An arginine on one of the target's helices, with a long side chain that offers both a positive charge and a surface to lie against, is the most distinctive residue of this binding site. The target is a NUDIX hydrolase domain-like protein from Mucorales, and the binder is a nanobody of 117 residues. Every structure and binding outcome here is computed, and none has been measured.

Target sequence: EYGLTAREGRANNTVDENGIRQVAGCLPIDPINHRFLLITSTSDKNVWVIPKGGWEQDETVRQAAMRETWEEAGVKGPLTRHIGTFVEKAREGGIRAHHWIYEMEIREVAQRFPEEHKRERRW

Starting nanobody: QVQLVESGGGLVQSGDSLRLSCTASGRSISTLIMGWYRQAPGKRRELVADINRGGNTYYADSVKGRFTISRDNTKDTVYLQMNSLKPEDTAVYYCNAVSIPSRREYWGKGTQVTVSS

Predicted starting complex, target first:
Amino acid sequence: EYGLTAREGRANNTVDENGIRQVAGCLPIDPINHRFLLITSTSDKNVWVIPKGGWEQDETVRQAAMRETWEEAGVKGPLTRHIGTFVEKAREGGIRAHHWIYEMEIREVAQRFPEEHKRERRW
Amino acid sequence: QVQLVESGGGLVQSGDSLRLSCTASGRSISTLIMGWYRQAPGKRRELVADINRGGNTYYADSVKGRFTISRDNTKDTVYLQMNSLKPEDTAVYYCNAVSIPSRREYWGKGTQVTVSS
């Protein structure tokens, strides 16, 4: 059940065996019109990104992907495939995070959602 | 390498129950995130149920309350108990495993579930 508030004070983030933070997110797809949804970055309003965020230990990676997509983009739908797991590099070298990215078929686009004041949505 | 073998599919009537099994080899399921997807004719594959290494579960809205995912780490097997089956549940059901260390996703070959009215 998704609410209108993003989770605050969340349980410990999931890390791998080397302590690398695990991030989950979705590429939300409109398969009928062959388009996908992006949102603005909170750090740079000129940058368009997929919804994603930290994978918390009390959820599966796929649950985390769907939750972050709801919180950041206000869309819901089933996951259809794992697109890939990508490496985020640290500025000084090394690995900052792994990003687990899933394809979501959009079934619902909400008018109100948790990060609606921080994000613009664009097709 | 992880190999996944599904079993337990079949033809049943509306309202019946069915239990799918997925047995993993090559790695203990205690290190894996296990899930079930399904693909109905003419539709895209969709996630049905998911269970993490700690036992936390997820269910799609269409199956919540009727389906239960569970795991038995001693048998390297994950189960999907499907109760109150409906014709809409007709699909090929695929077992799926995710490995954090390898950053890979593994698929079984699928098992057919057909629910007649």
């Amino acid at each position: 059940e998704y609410g209108l508030t993003a989770r605050e004070g969340r349980a410990n983030n999931t890390v791998d065996e080397n302590g690398i933070r695990q991030v989950a997110g979705c590429l939300p797809i409109d398969p009928i019109n062959h388009r996908f949804l992006l949102i603005t970055s909170t750090s740079d309003k000129n940058v368009w990104v997929i919804p994603k965020g930290g994978w918390e230990q009390d959820e599966t990676v796929r649950q985390a992907a769907m939750r972050e997509t709801w919180e950041e983009a206000g869309v819901k739908g089933p996951l259809t495939r794992h697109i890939g797991t990508f490496v985020e590099k640290a500025r000084e070298g090394g690995i900052r995070a792994h990003h687990w990215i899933y394809e979501m078929e959009i079934r619902e686009v909400a008018q109100r959602f948790p990060e609606e004041h921080k994000r613009e949505r664009r097709w | 390498q992880v190999q996944l073998v599904e079993s337990g599919g079949g033809l049943v009537q509306s309202g019946d129950s069915l239990r799918l099994s997925c047995t993993a080899s090559g790695r203990s399921i205690s290190t894996l995130i296990m899930g079930w997807y399904r693909q109905a004719p003419g539709k895209r594959r969709e996630l049905v149920a998911d269970i993490n290494r700690g036992g936390n579960t997820y269910y799609a809205d269409s199956v919540k309350g009727r389906f239960t995912i569970s795991r038995d780490n001693t048998k390297d097997t994950v189960y999907l108990q499907m109760n109150s089956l409906k014709p809409e549940d007709t699909a090929v059901y695929y077992c799926n495993a995710v490995s954090i260390p390898s950053r890979r996703e593994y698929w079984g070959k699928g098992t057919q579930v057909t629910v007649s009215s």

Numbering is sequential along each chain, with no antibody scheme applied. The arginine is target Arg62, and at the start it forms salt bridges with binder Asp50 in CDR2 and Glu105 in CDR3, and a hydrogen bond with binder Asn96. Nearby lie the target's Trp55 and Trp100 and an acidic loop containing Asp58 and Glu59. Each trial mutates the working design, the best nanobody so far, and is compared with it.

The first trial combines N52I in CDR2 with N96Q and R103F in CDR3, and it ranks lower. Binder Asn52 had hydrogen-bonded to the backbone of target Glu59, which an isoleucine side chain cannot do. Asn96 had bonded to target Arg62, and Arg103 had rested on target Thr85 and His98. The variant cannot be placed reliably, so the cause stays open.

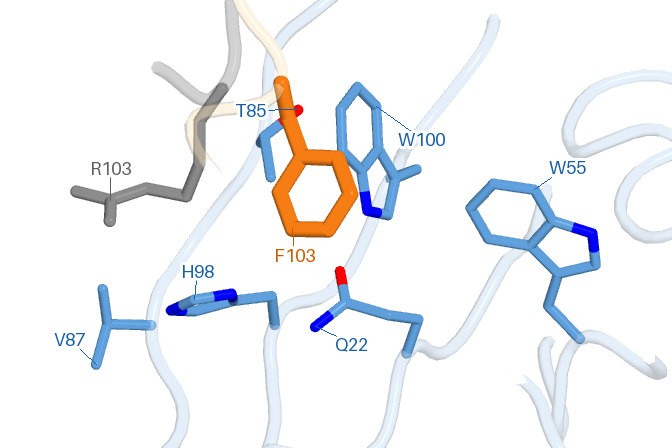
R103F, laid onto the earlier design's pose near target Thr85 and His98, with the old side chain gray, the new one orange and target residues blue. Throughout, dashed lines are the polar contacts of just the one model drawn; the discussion ignores those that don't recur across predictions.

With I33V in CDR1 and N56Q in CDR2, predicted affinity increases. Binder Ile33 had touched target Trp55 and Val61, whereas the shorter valine meets target Trp100. Gln56 keeps the contact with target Asp58, and binder Thr57 loses a backbone hydrogen bond to target Gln63. The smaller residue at 33 may fit more easily, though this trial cannot separate the mutations. Both enter the working design.

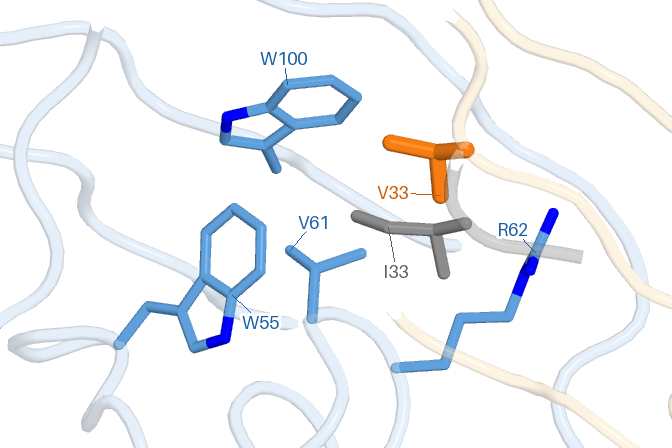
I33V among target Trp55, Val61, Arg62 and Trp100.

R103K and E105Q, both in CDR3, are predicted to diminish binding sharply. Binder Arg103 had lain against target Thr85, and Glu105 against target His82, and no dependable pose emerges without them. Both changes look conservative, but lysine lacks arginine's flat guanidinium group, and glutamine removes a negative charge near target Arg62. Either could matter.

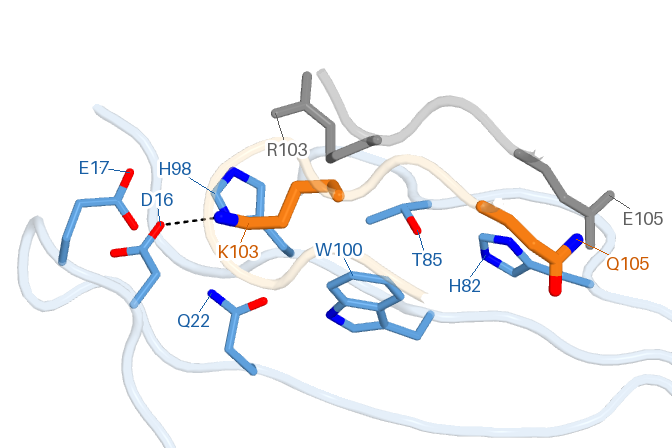
R103K and E105Q near target His82, Thr85, His98 and Trp100.

The next trial makes R53P and Q56N in CDR2 and P101A in CDR3, and it is expected to help. Binder Arg53 had only grazed target Glu17, and neither Pro53 nor Ala101 holds a lasting contact. The restored Asn56 still meets target Asp58. Elsewhere, binder Val33 gains target Thr60 and Thr57 recovers its hydrogen bond, although binder Asp61 nears the like charge of target Glu1. Since proline restricts the backbone, the benefit may come from loop shape. All three mutations are carried forward.

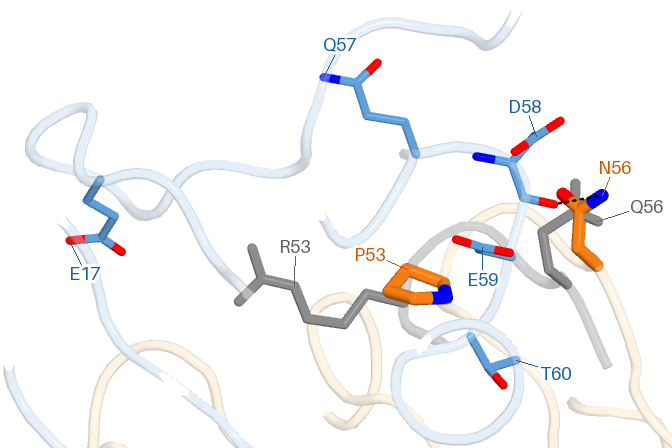
Q56N and R53P near target Glu17, Gln57, Asp58 and Glu59.

Predicted binding is much weaker with D50E and Y58F in CDR2 plus R103N in CDR3. Binder Asp50 had paired with target Arg62 while hydrogen-bonding to target Thr60, a geometry that a longer acid may not reproduce. Tyr58, which loses its hydroxyl, had covered target Gln63 and Met66, and Arg103 had reached target Thr85 and His98. The new pose is too uncertain to divide the blame.

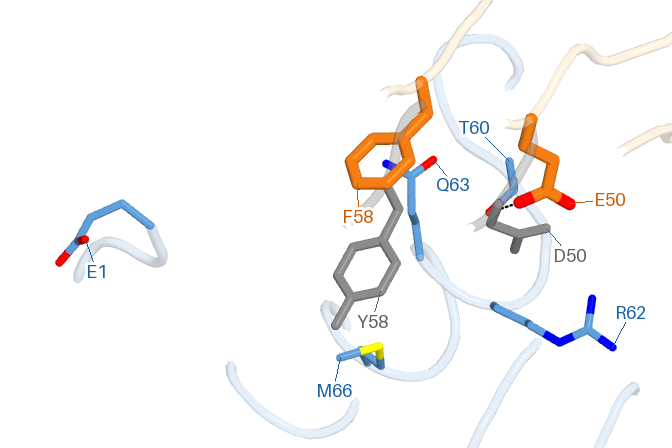
D50E and Y58F with target Thr60, Arg62, Gln63 and Met66.

A trial of G35A in CDR1, D50N in CDR2 and R103L in CDR3 ranks far lower. The nanobody docks differently: Asn50 bonds to target Arg107, and Leu103 settles against target Leu37, Val109 and Trp123. Ala35 lacks even the faint contact that glycine had with target Arg62. Neutralizing an acid paired with that arginine plausibly helps unseat the binder, but it is not tested alone.

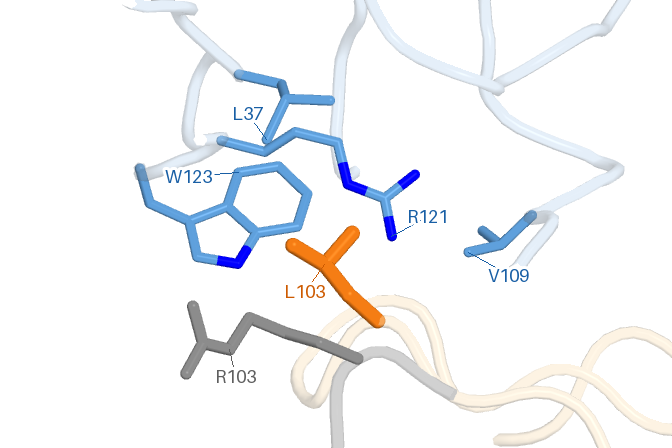
R103L near target Leu37, Val109 and Trp123, with the old binder laid onto the new pose.

On its own, I100P in CDR3 is expected to hurt badly. Binder Ile100 had spanned target Asp16, Gln22 and Trp55, and proline retains only Trp55. The salt bridge from binder Lys64 to target Glu1 also disappears. Proline's ring folds back onto its own backbone, so it probably lacks the reach this position needs and may bend the loop as well.

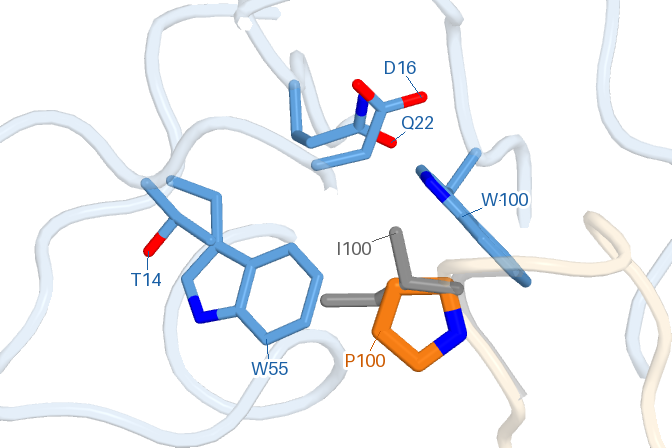
I100P beside target Asp16, Gln22, Trp55 and Trp100.

When N56K in CDR2 joins V98D and E105T in CDR3, predicted affinity decreases steeply. Lys56 touches target Asp58 and Glu59 without forming a salt bridge. Asp98 gives up valine's contact with target Val61 but bonds to target Arg62 and Tyr102, the very partners lost when binder Glu105 becomes threonine. Binder Asn52 also loses its hydrogen bond to the backbone of target Gln57. Moving the acid to a hydrophobic position does not appear to be an even trade, at least alongside Lys56.

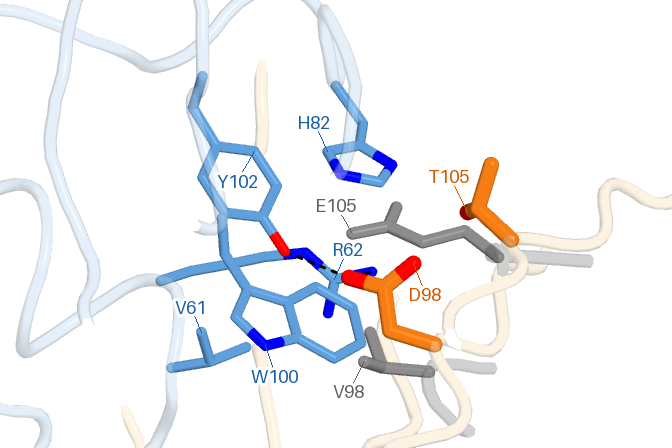
V98D and E105T with target Val61, Arg62, His82, Trp100 and Tyr102.

V33I in CDR1, together with I100P and S102L in CDR3, ranks far below the working design. Binder residue 33 exchanges target Trp55 and Thr60 for Val61. Pro100 touches only target Trp100, and residue 102 makes no stable contact in either form. Proline at 100 was already costly alone and could account for much of the loss.

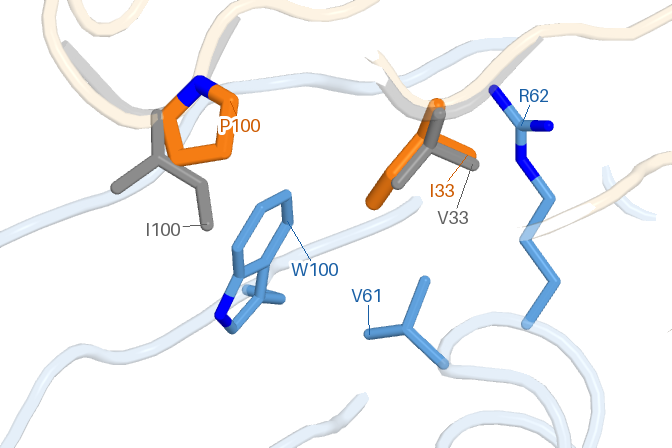
I100P and V33I near target Val61, Arg62 and Trp100, with the old binder laid onto the new pose.

N56V and Y58Q in CDR2, with S99E in CDR3, are predicted to diminish binding greatly. Binder Asn56 had met target Asp58, Tyr58 had lain over target Gln63 and Met66, and Ser99 had just brushed target Trp100. The model finds no convincing placement for this variant. Losing the aromatic ring is one possible cause, and adding an acid near an already acidic surface is another.

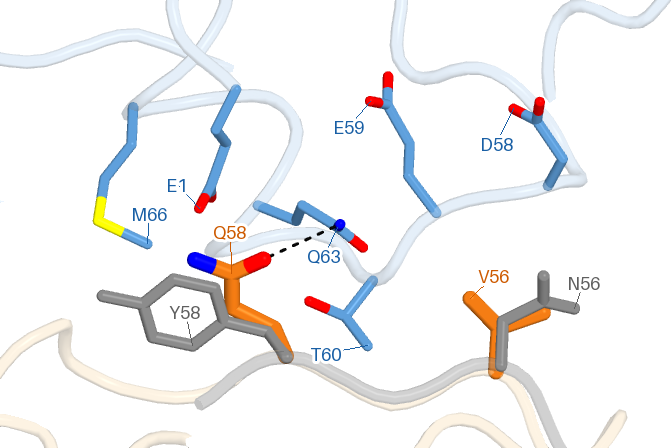
Y58Q and N56V near target Asp58, Glu59, Gln63 and Met66.

Pairing V33E in CDR1 with E105L in CDR3 makes predicted binding far weaker. Glu33 keeps valine's contacts and adds a hydrogen bond to the backbone of target Val61, but it brings a charge into partly hydrophobic surroundings. Leu105 lies against target His82 and Trp100 and cannot supply glutamate's bonds to target Arg62 and Tyr102. Each swap arguably mismatches side chain and setting.

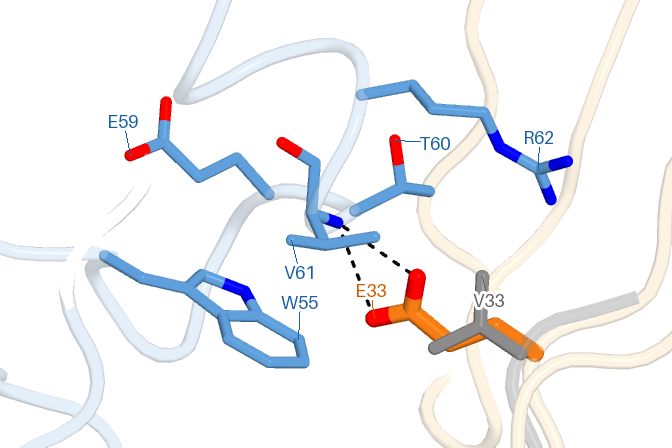
V33E among target Trp55, Thr60, Val61 and Arg62.

The single CDR2 mutation Y58W is predicted to boost binding strongly. Tryptophan has the same partners as tyrosine, target Gln63 and Met66, and the gain comes despite binder Thr57 losing its backbone hydrogen bond. The larger indole probably covers these side chains more fully, and methionine's sulfur interacts well with aromatic rings. Trp58 joins the working design.

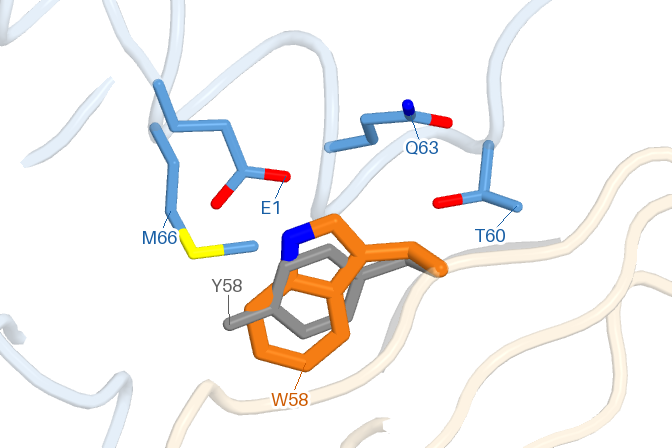
Y58W against target Gln63 and Met66.

Tested alone, V33I in CDR1 ranks much lower. Isoleucine keeps target Trp55 and Thr60 and adds Val61, but its neighbors pay: binder Val98 loses that same Val61, Asn52 loses its bond to target Gln57, and Asn56 leaves target Asp58. A new salt bridge from binder Glu46 to target Arg107 does not compensate. One extra carbon seems enough to crowd this spot, which also suggests that valine contributed to the earlier gain.

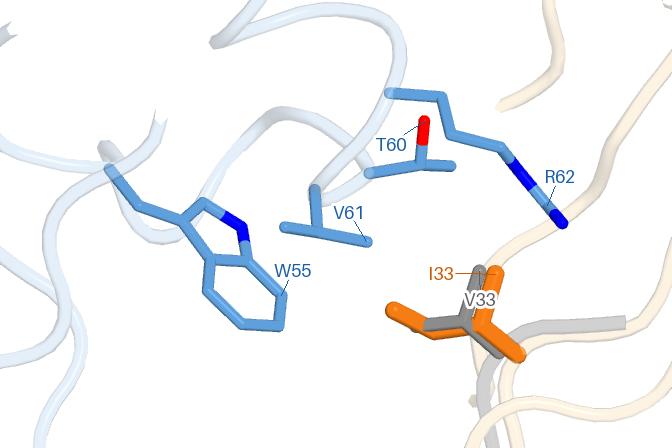
V33I beside target Trp55, Thr60, Val61 and Arg62.

Predicted affinity decreases markedly with W58Y in CDR2 and R104A and E105D in CDR3. Tyr58 presents a smaller ring to target Gln63 and Met66, and residue 104 remains at the fringe of target Trp100. Asp105 keeps the charge and the contact with target His82 but is apparently too short to reach target Arg62 and Tyr102. Because reversing Y58W should be costly by itself, the aspartate's share is unknown.

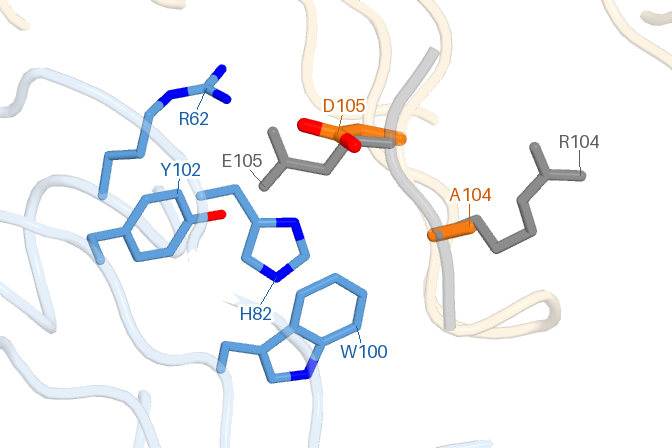
E105D and R104A near target Arg62, His82, Trp100 and Tyr102.

G35S in CDR1, with R103F and R104G in CDR3, is expected to hurt considerably. Binder Gly35 and Arg104 had made only glancing contact with target Arg62 and Trp100, respectively, while Arg103 had leaned on target Thr85 and His98. No trustworthy pose remains to explain the result. Every replacement of Arg103 so far has fared poorly, though always in company with other mutations.

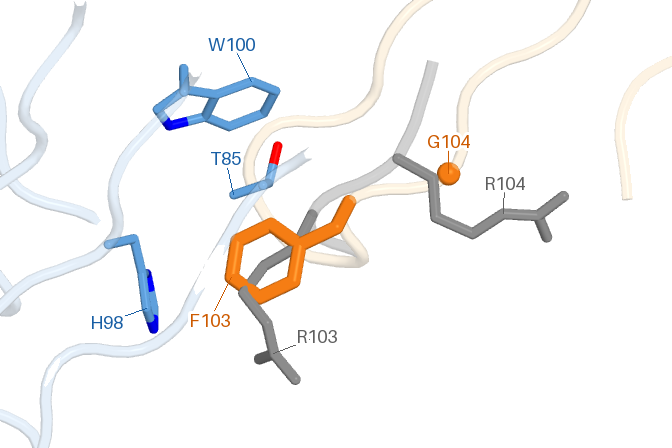
R103F and R104G near target Thr85, His98 and Trp100.

Combining W58Y in CDR2 with V98L in CDR3 gives much weaker predicted binding. Tyr58 retains the same partners, while Leu98 keeps target Trp100 but loses Val61. Binder Val33 comes away from target Trp55 and Thr60, and Asn52 from target Gln57. Leucine may be too bulky here, although the loss of tryptophan again clouds the comparison.

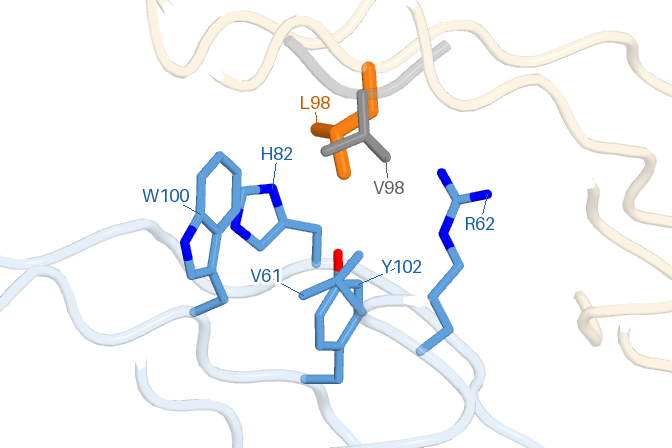
V98L with target Val61, Arg62, Trp100 and Tyr102.

N56L, alone in CDR2, is predicted to diminish binding substantially. Leucine touches target Glu59 as well as Asp58, yet binder Asn52 loses its hydrogen bond to the backbone of target Gln57. A hydrophobic side chain probably suits this acidic loop poorly and may shield its charges from water. Touching more of the target need not mean fitting it better.

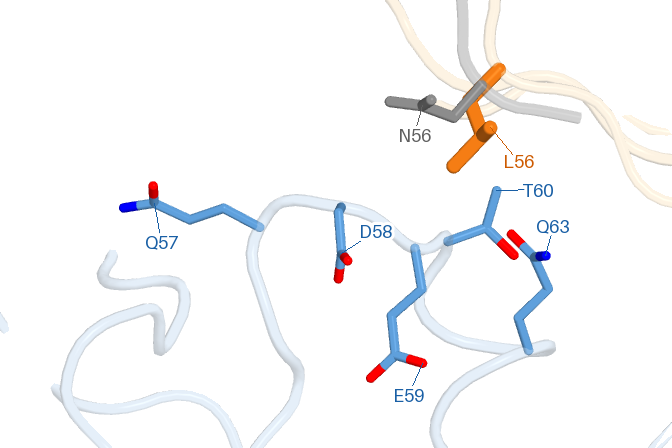
N56L beside target Gln57, Asp58 and Glu59.

With V33I in CDR1 and S99L in CDR3, the nanobody ranks lower. Ile33 again adds target Val61, while binder Asn52 loses target Gln57 and Thr60, and Asn56 loses target Asp58. Leu99, like serine, only skims target Trp100, and the backbone of binder Arg103 gains a hydrogen bond to target Thr85. The drop is milder than with V33I alone, so Leu99 may offset some of it, but no direct contact explains how.

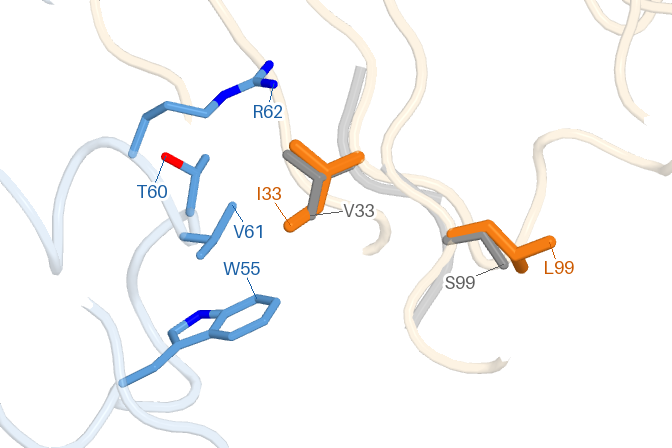
V33I and S99L near target Trp55, Thr60, Val61 and Arg62.

The best design overall is the one produced by the Y58W trial. It differs from the start by I33V, R53P, Y58W and P101A, ranks far higher, and has a confidently predicted interface.

Final nanobody: QVQLVESGGGLVQSGDSLRLSCTASGRSISTLVMGWYRQAPGKRRELVADINPGGNTWYADSVKGRFTISRDNTKDTVYLQMNSLKPEDTAVYYCNAVSIASRREYWGKGTQVTVSS

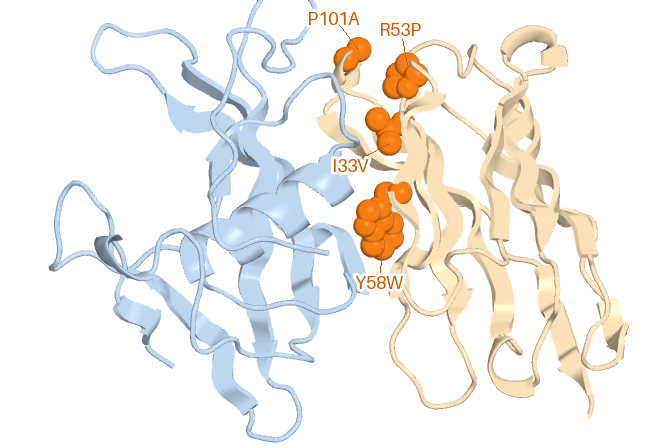
The final complex, with the target pale blue, the binder pale orange and the side chains that differ from the start as orange spheres.

For this target, the predictions favor a binder that surrounds Arg62 with well-placed polar partners. Binder Asp50 pairs with it while bonding to target Thr60, Glu105 pairs with it while bonding to target Tyr102, and Asn96 adds a hydrogen bond. These residues, like binder Arg103 against target Thr85 and His98, were changed only in combinations, so the case for keeping each is suggestive. The framework contributes through contacts that were never directly mutated: binder Leu47 bonds backbone to backbone with target Leu79, Arg44 pairs with target Glu103 and Glu105, and Lys64 pairs with target Glu1.

The clearest predicted preferences come from single mutations. Binder position 58 favors a large aromatic, tryptophan, over target Gln63 and Met66. Position 33 favors a small valine by target Trp55 and Thr60, and position 100 an isoleucine that reaches target Asp16, Gln22 and Trp55. Position 56 favors a polar asparagine beside target Asp58, with binder Asn52 left free to bond to the same loop. The predictions argue against extra bulk at 33, proline at 100 and leucine at 56 and, less directly, against replacing valine at 98 or shortening or neutralizing the acids that hold target Arg62.